The target is the UPF0125 protein HND53_11910 from Pseudomonadota, or possibly one domain of it. Its binding site runs across strands and loops onto a helix near the C-terminus.

Target sequence: MEPNETISVEVIYIEPNSENSLKLDLVKGSNIEQAIKTSGLLDCFPEIDLSVNKVGIFSKIQTLDTILQSGDRVEIYRPLLADPKEARRQRAKKK

Starting design, a 78-residue minibinder: QPPFSREFRYNLLPYFYMATIEELDDPEIKERLEKIQDELMKIAETGSIEDLIKFLKENANDETAEDFDLVIDWLEEQ

Predicted structure:
Amino acid sequence: MEPNETISVEVIYIEPNSENSLKLDLVKGSNIEQAIKTSGLLDCFPEIDLSVNKVGIFSKIQTLDTILQSGDRVEIYRPLLADPKEARRQRAKKK
Amino acid sequence: QPPFSREFRYNLLPYFYMATIEELDDPEIKERLEKIQDELMKIAETGSIEDLIKFLKENANDETAEDFDLVIDWLEEQ
């Protein structure tokens, strides 16, 4: 019959000098948000805020609802120092 | 001069996405921008800031020019 319905993924927080990646097994059908919460990275790095930090898979931005496949590497990117939405607003004010 | 750091590439990626792809609803334009994003990340592995700016200017059109200018301004400050 069917084997265990799990997938193996990797989760990493992108830092200047970190090589920390966490490997974990998740239920098939899990999404990026579930992987990040299960990884424990939010506890290790309280500055991570999923409403601010962008996330992705293999250098491609994804939404938190993105369904994972076995072998995926979930990446949490650092918050931007310069916000393009703010830069756009400033340009609109200055004409 | 050393190549771009991993951190630079992973700042460029979300900046480009937020400046361009995230704000669009048209799936055809989004698909084209995703291809441009992929090429930007390839250029960022071995190229220069000037290479990134040149690529953006060469691939801009009326619909993306303002958004690409945001990315170019950001690149010039890096």

At the site, the target offers nonpolar surface at Ile14, Ile61, Tyr77, Leu80 and Pro84, among basic residues including Lys54, Lys60, Arg78, Lys85, Arg88 and Arg91. The binder lays its first helix along this surface and meets the target's helix with its fourth. All structures and changes in binding described here are predictions, with nothing measured. Every mutation is in the binder and is made on the running best, initially the starting design.

For Leu13→Gly with Glu22→Thr, predicted binding is about unchanged relative to the running best. In the first helix, Gly13 only grazes target Ser59, where leucine also covered Ile61 and Tyr77. In the following loop, Thr22 gives up salt bridges to target Lys54 and Lys85. The binder shifts and its Tyr10 finds new contacts, which may compensate. Neither mutation is kept.

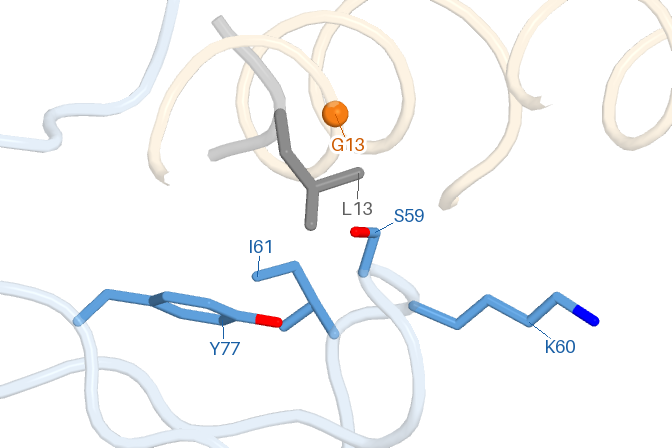
Leu13→Gly beside target Ser59, Lys60, Ile61 and Tyr77, with the old side chain gray, the new one orange and target residues blue. These views use one predicted model apiece and draw its polar contacts as dashes; only those that persist from model to model count as bonds in the text.

The variant with Asn11→Gln and Ile49→Lys is predicted to bind more strongly than the running best. In the first helix, Asn11 hardly reached the target. Glutamine, one carbon longer, hydrogen-bonds to the backbone of target Pro79 and Leu81 and rests against Leu80 and Leu81. Position 49, in the third helix, has no lasting contact either way, so glutamine is the likelier cause, though it is not tested alone. Both mutations carry forward.

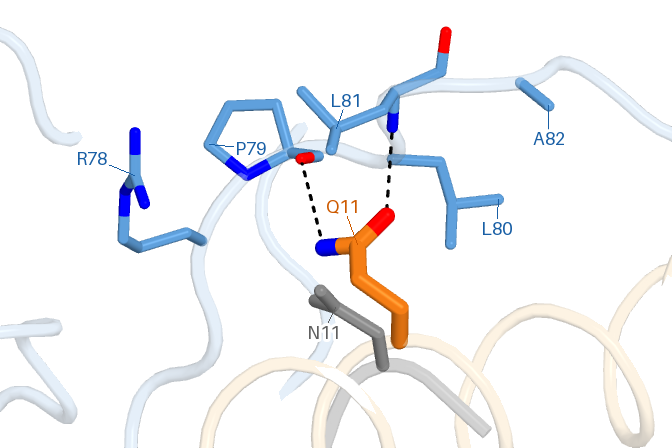
Asn11→Gln beside the target stretch from Arg78 to Ala82.

With Glu7→Asp and Asp69→Glu, modelled binding gets far worse. The original residues, in the first and fourth helices, made only marginal contact, Glu7 with target Pro16 and Arg78 and Asp69 with target Arg91. The variant has no reliable placement on the target, and the old contacts do not explain why. It is dropped.

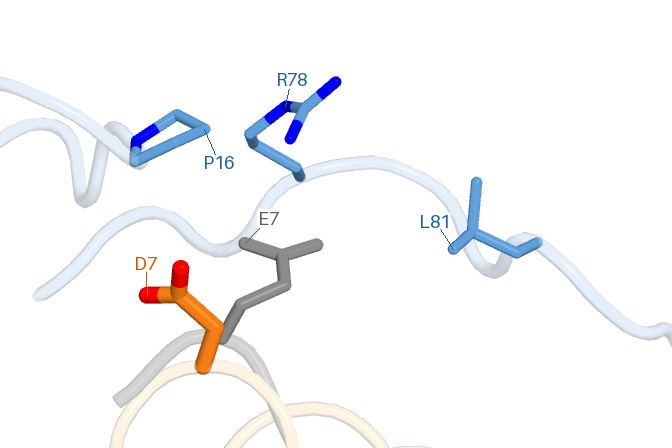
Glu7→Asp overlaid on the earlier design's pose, with target Pro16, Arg78 and Leu81.

Glu7→Leu with Tyr17→His weakens predicted binding relative to the running best. Leu7 finds no stable partner, while His17, in the first helix, still leans on target Ile61. Elsewhere, binder Arg6 loses its hydrogen bond to the backbone of target Glu15, and Gln11 loses its packing on target Leu81, so the cost may be indirect. Neither mutation is kept.

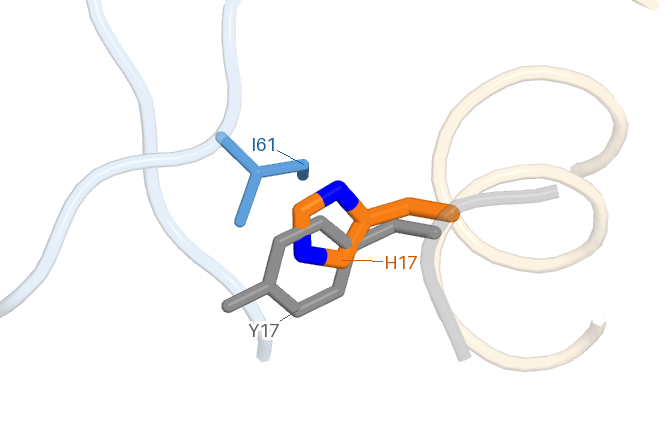
Tyr17→His beside target Ile61.

For the variant carrying Arg6→Leu, Gln11→Lys and Glu22→Asp, computed binding is far weaker than that of the running best. Leucine cannot reproduce Arg6's salt bridge to target Glu19 or its hydrogen bonds to the target backbone. Lysine replaces Gln11's amide with a positive charge near a basic surface, and aspartate shortens the reach toward target Lys54 and Lys85. No dependable pose emerges, so these explanations remain tentative, and the variant is set aside.

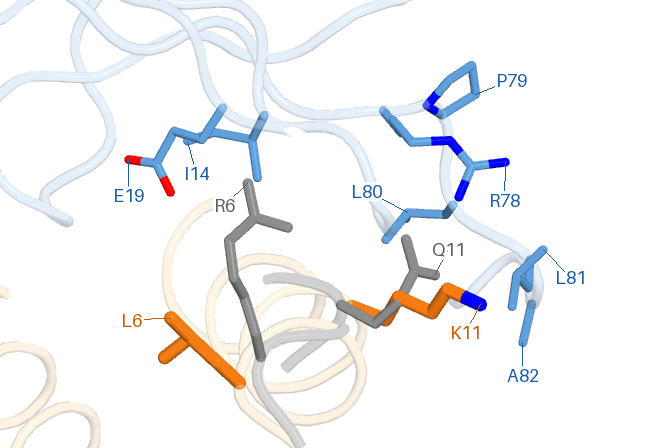
Gln11→Lys and Arg6→Leu overlaid on the earlier design's pose, with target Ile14, Glu19 and Arg78 through Ala82.

When it comes to Tyr10→Thr with Met18→Glu, both in the first helix, predicted binding gets worse. Threonine touches target Arg78 but abandons Ile14 and Tyr77, which the large ring covered. Glu18 gains a salt bridge to target Lys54 and keeps methionine's contacts with Leu80 and Pro84, though not Lys85. The lost aromatic packing may outweigh the new charge pair. The running best stands.

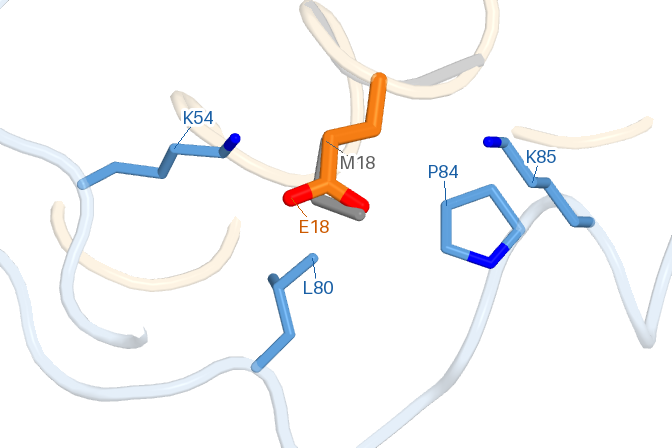
Met18→Glu among target Lys54, Leu80, Pro84 and Lys85.

Glu7→Asp with Pro14→Met greatly improves predicted binding relative to the running best. Asp7 now sits against target Glu15 and Pro16 and forms a salt bridge with Arg78. Met14 keeps proline's contacts with target Lys54 and Leu80 and extends to Tyr77, while binder Tyr10 gains a hydrogen bond to target Glu75. Removing a proline may also steady the first helix. Since Asp7 appeared earlier in a poor variant, its value probably depends on the accompanying changes. Both mutations carry forward.

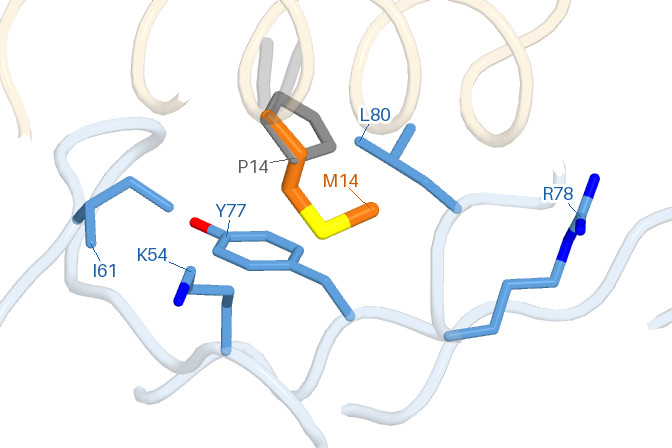
Pro14→Met among target Lys54, Ile61, Tyr77, Arg78 and Leu80.

The Asp7→Ile, Gln11→Asn variant is expected to bind more weakly than the running best. Isoleucine retains the packing on target Glu15 and Pro16 but cannot pair with Arg78. Asparagine keeps only target Leu80, apparently too short for the hydrogen bond that Gln11 now makes to the backbone of target Arg78. Both are discarded.

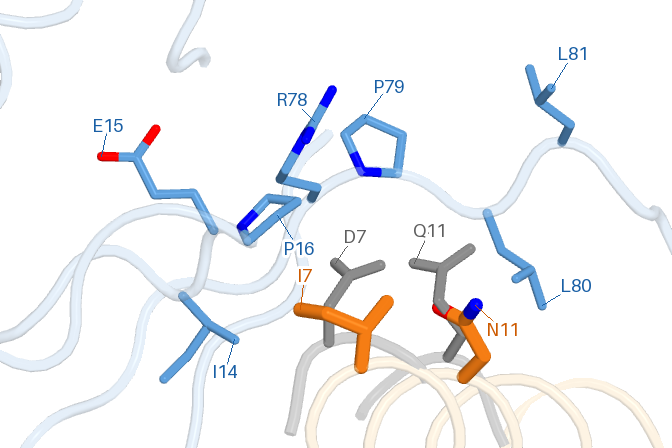
Asp7→Ile and Gln11→Asn beside target Ile14 through Pro16 and Arg78 through Leu81.

With Asp7→Glu and Asp73→Glu, predicted binding gets much worse. Both salt bridges survive, from position 7 to target Arg78 and from position 73, in the fourth helix, to target Arg91. However, Glu7 no longer packs against target Glu15 and Pro16, and binder Tyr10 loses target Glu75. Preserving charge seems insufficient when the fit changes, and the variant is dropped.

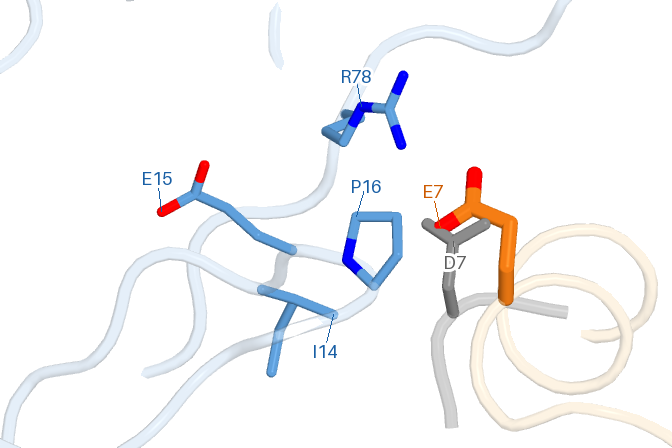
Asp7→Glu beside target Ile14, Glu15, Pro16 and Arg78.

For Gln11→His with Tyr17→Asn, modelled binding is sharply weakened relative to the running best. His11 keeps the backbone hydrogen bond to target Arg78 but stops packing against that residue. Asn17 holds target Ile61, yet both it and binder Met18 lose target Lys54. These modest losses do not fully explain so large a drop. Neither mutation is kept.

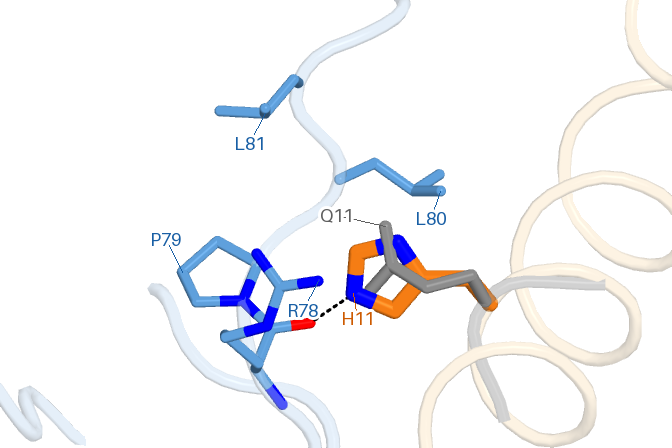
Gln11→His beside target Arg78, Pro79, Leu80 and Leu81.

The variant combining Met14→Leu, Tyr15→Phe and Asp73→Ser has far weaker predicted binding than the running best. Leu14 and Phe15, neighbors in the first helix, retain their predecessors' partners. Ser73 forfeits the salt bridge to target Arg91, and binder residues 6, 7 and 11 also shed contacts. The missing charge is a plausible contributor, but the effects cannot be separated. The running best stands.

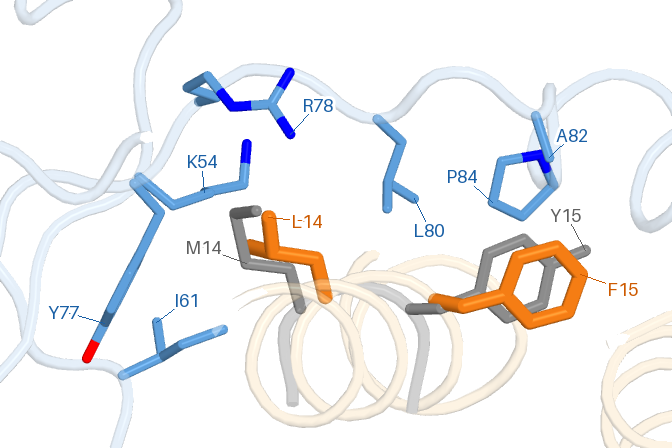
Met14→Leu and Tyr15→Phe with target Lys54, Ile61, Tyr77, Arg78, Leu80, Ala82 and Pro84.

With Tyr15→Val, Glu23→Gln and Asp69→Glu, computed binding gets far worse. Valine touches target Leu80 and Pro84 but misses Ala82, which tyrosine reached. In the loop, neutral Gln23 lies against target Lys85 without the former salt bridge, and Glu69 finds no lasting partner. Reduced packing and lost charge pairing could both matter. None is kept.

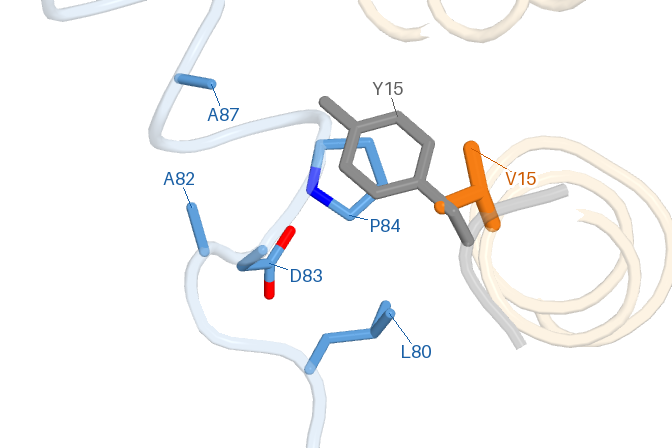
Tyr15→Val beside target Leu80, Ala82, Asp83, Pro84 and Ala87.

Asp7→Phe with Tyr17→His leaves predicted binding about unchanged relative to the running best. Phenylalanine gives up the salt bridge but spreads over target Ile14, Glu15, Pro16 and Arg78, so broad packing may substitute for charge here. His17 keeps target Ile61 and loses Lys54. The variant is not adopted.

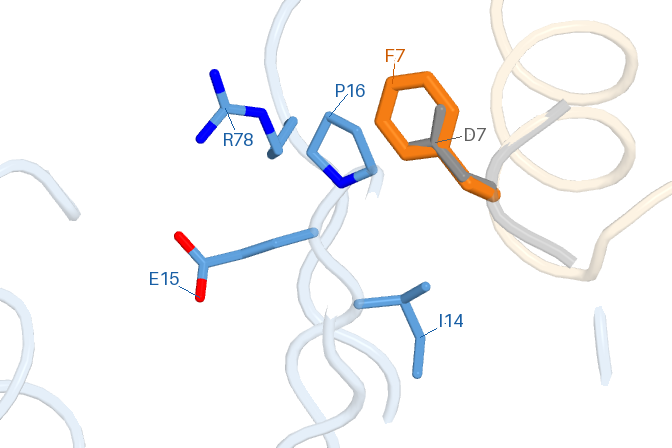
Asp7→Phe beside target Ile14, Glu15, Pro16 and Arg78.

For the Tyr15→Ile, Asp38→Glu variant, expected binding is weaker than that of the running best. Like valine, isoleucine misses target Ala82. In the second helix, Glu38 loses the salt bridge to target Lys60, although binder Glu34 takes it over. That replacement makes the missing ring the more likely cause. Both mutations are dropped.

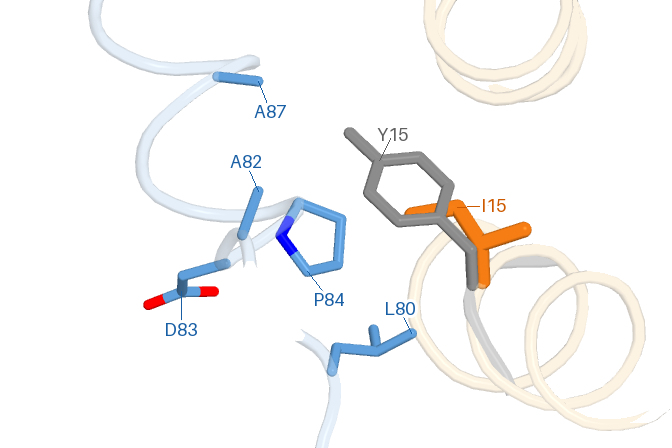
Tyr15→Ile beside target Leu80, Ala82, Asp83, Pro84 and Ala87.

When it comes to Leu13→Ile, Ala19→Glu and Asp38→Met, predicted binding gets much worse. Isoleucine, branched nearer the backbone, only brushes target Ser59 and loses Ile61 and Tyr77. At the end of the first helix, Glu19 forms a salt bridge with target Arg88, replacing alanine's backbone hydrogen bond to it and its packing on target Pro84. Met38 lets go of target Lys60. The combined losses seem to outweigh the gain, and none is kept.

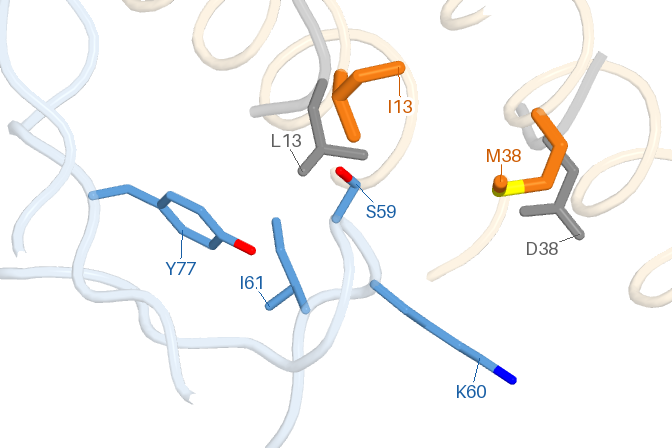
Leu13→Ile and Asp38→Met with target Ser59, Lys60, Ile61 and Tyr77.

Leu13→Lys with Glu22→Ser greatly weakens modelled binding relative to the running best. Lys13 leaves target Ile61 and Tyr77, and Ser22 loses the salt bridge to target Lys54. Similar losses were tolerated with glycine and threonine, so the difference may lie in placing a charge beside nonpolar surface, or in binder Tyr10 losing target Ile14 and Glu75. The variant is discarded.

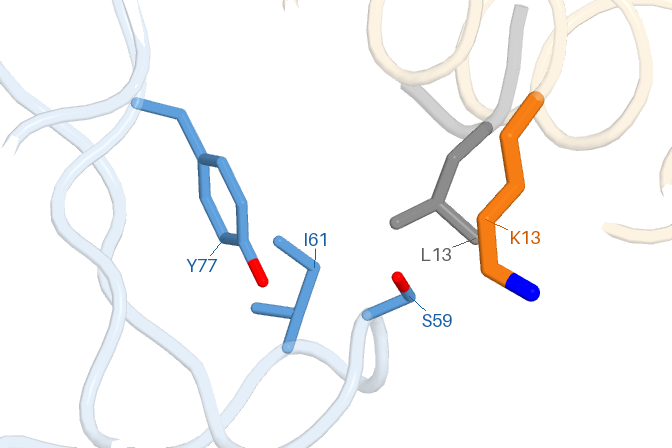
Leu13→Lys beside target Ser59, Ile61 and Tyr77.

The variant with Tyr17→Glu, Met18→Lys and Asp69→Glu is predicted to bind more strongly than the running best. Glu17 keeps target Ile61, and Lys18 lies along target Leu80, Pro84 and Lys85, presumably using its hydrocarbon stem. Both lose target Lys54. Glu69 now forms a salt bridge with target Arg91, and binder Gln11 returns to the backbone of target Pro79 and Leu81. Glu69 also featured in much poorer variants, so the gain is best assigned to the combination. All three carry forward.

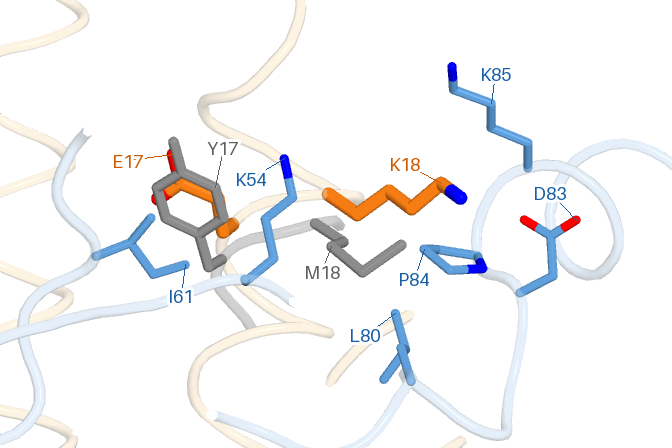
Met18→Lys and Tyr17→Glu with target Lys54, Ile61, Leu80, Asp83, Pro84 and Lys85.

With Gln11→Phe, Leu13→Phe and Met14→Gln, predicted binding gets far worse. Phe11 cannot make glutamine's hydrogen bonds, Phe13 adds bulk where leucine met target Ser59, Ile61 and Tyr77, and Gln14 brings a polar group to methionine's place by target Tyr77 and Leu80. Any of these could disturb the fit, but no trustworthy pose is available to tell. None is kept.

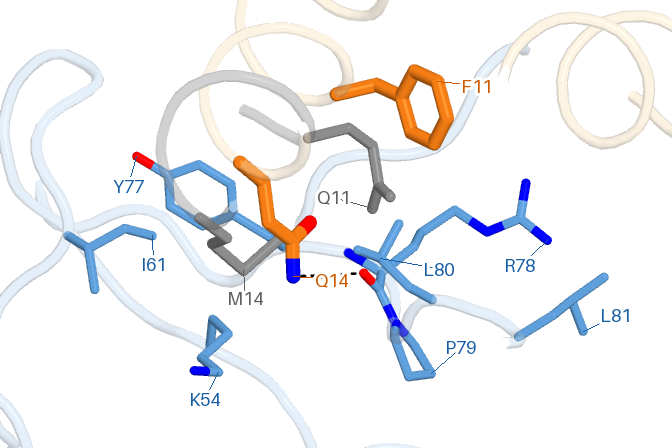
Met14→Gln and Gln11→Phe with target Lys54, Ile61 and Tyr77 through Leu81.

The best design overall carries Glu7→Asp, Asn11→Gln, Pro14→Met, Tyr17→Glu, Met18→Lys, Ile49→Lys and Asp69→Glu. It is predicted to bind far better than the starting design, with a confidently modelled interface.

Final sequence: QPPFSRDFRYQLLMYFEKATIEELDDPEIKERLEKIQDELMKIAETGSKEDLIKFLKENANDETAEDFELVIDWLEEQ

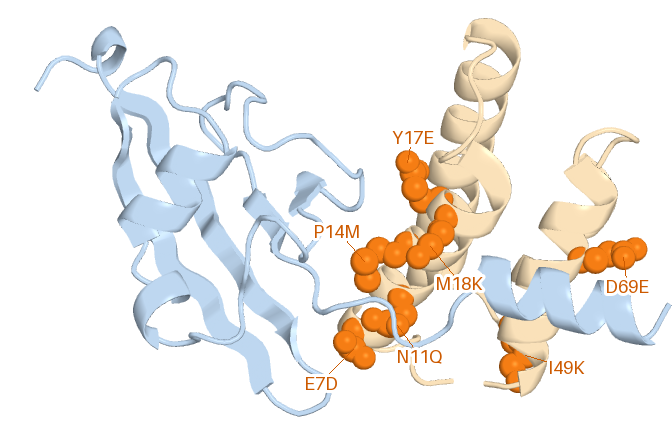
The whole final complex, with the target pale blue, the binder pale orange and side chains that differ from the start as orange spheres.

Against this target, the predictions favor an interface carried by the binder's first helix. Tyr10 covers target Ile14 and Tyr77 and hydrogen-bonds to Glu75. Leu13 and Met14 supply nonpolar packing around target Tyr77, and Tyr15 spans target Leu80, Ala82 and Pro84. Position 11 suits an amide long enough to reach the target's loop backbone. Position 7 suits a short acid paired with target Arg78, with phenylalanine a possible alternative, while positions 17 and 18 accept long charged side chains together. Around the edges, the favored binder residues are acidic: Glu23 for target Lys85, Asp38 for Lys60, Asp67 for Arg88, and Glu69 and Asp73 for Arg91. Binder Leu70 adds packing on the target's helix.

The predictions argue against small branched residues at binder positions 10 and 15, replacing Gln11, putting isoleucine, lysine or phenylalanine at 13, and neutralizing Glu23, Asp38 or Asp73. Even swaps between aspartate and glutamate deserve caution. Because every variant combines mutations, these preferences are inferences that may depend on the surrounding sequence.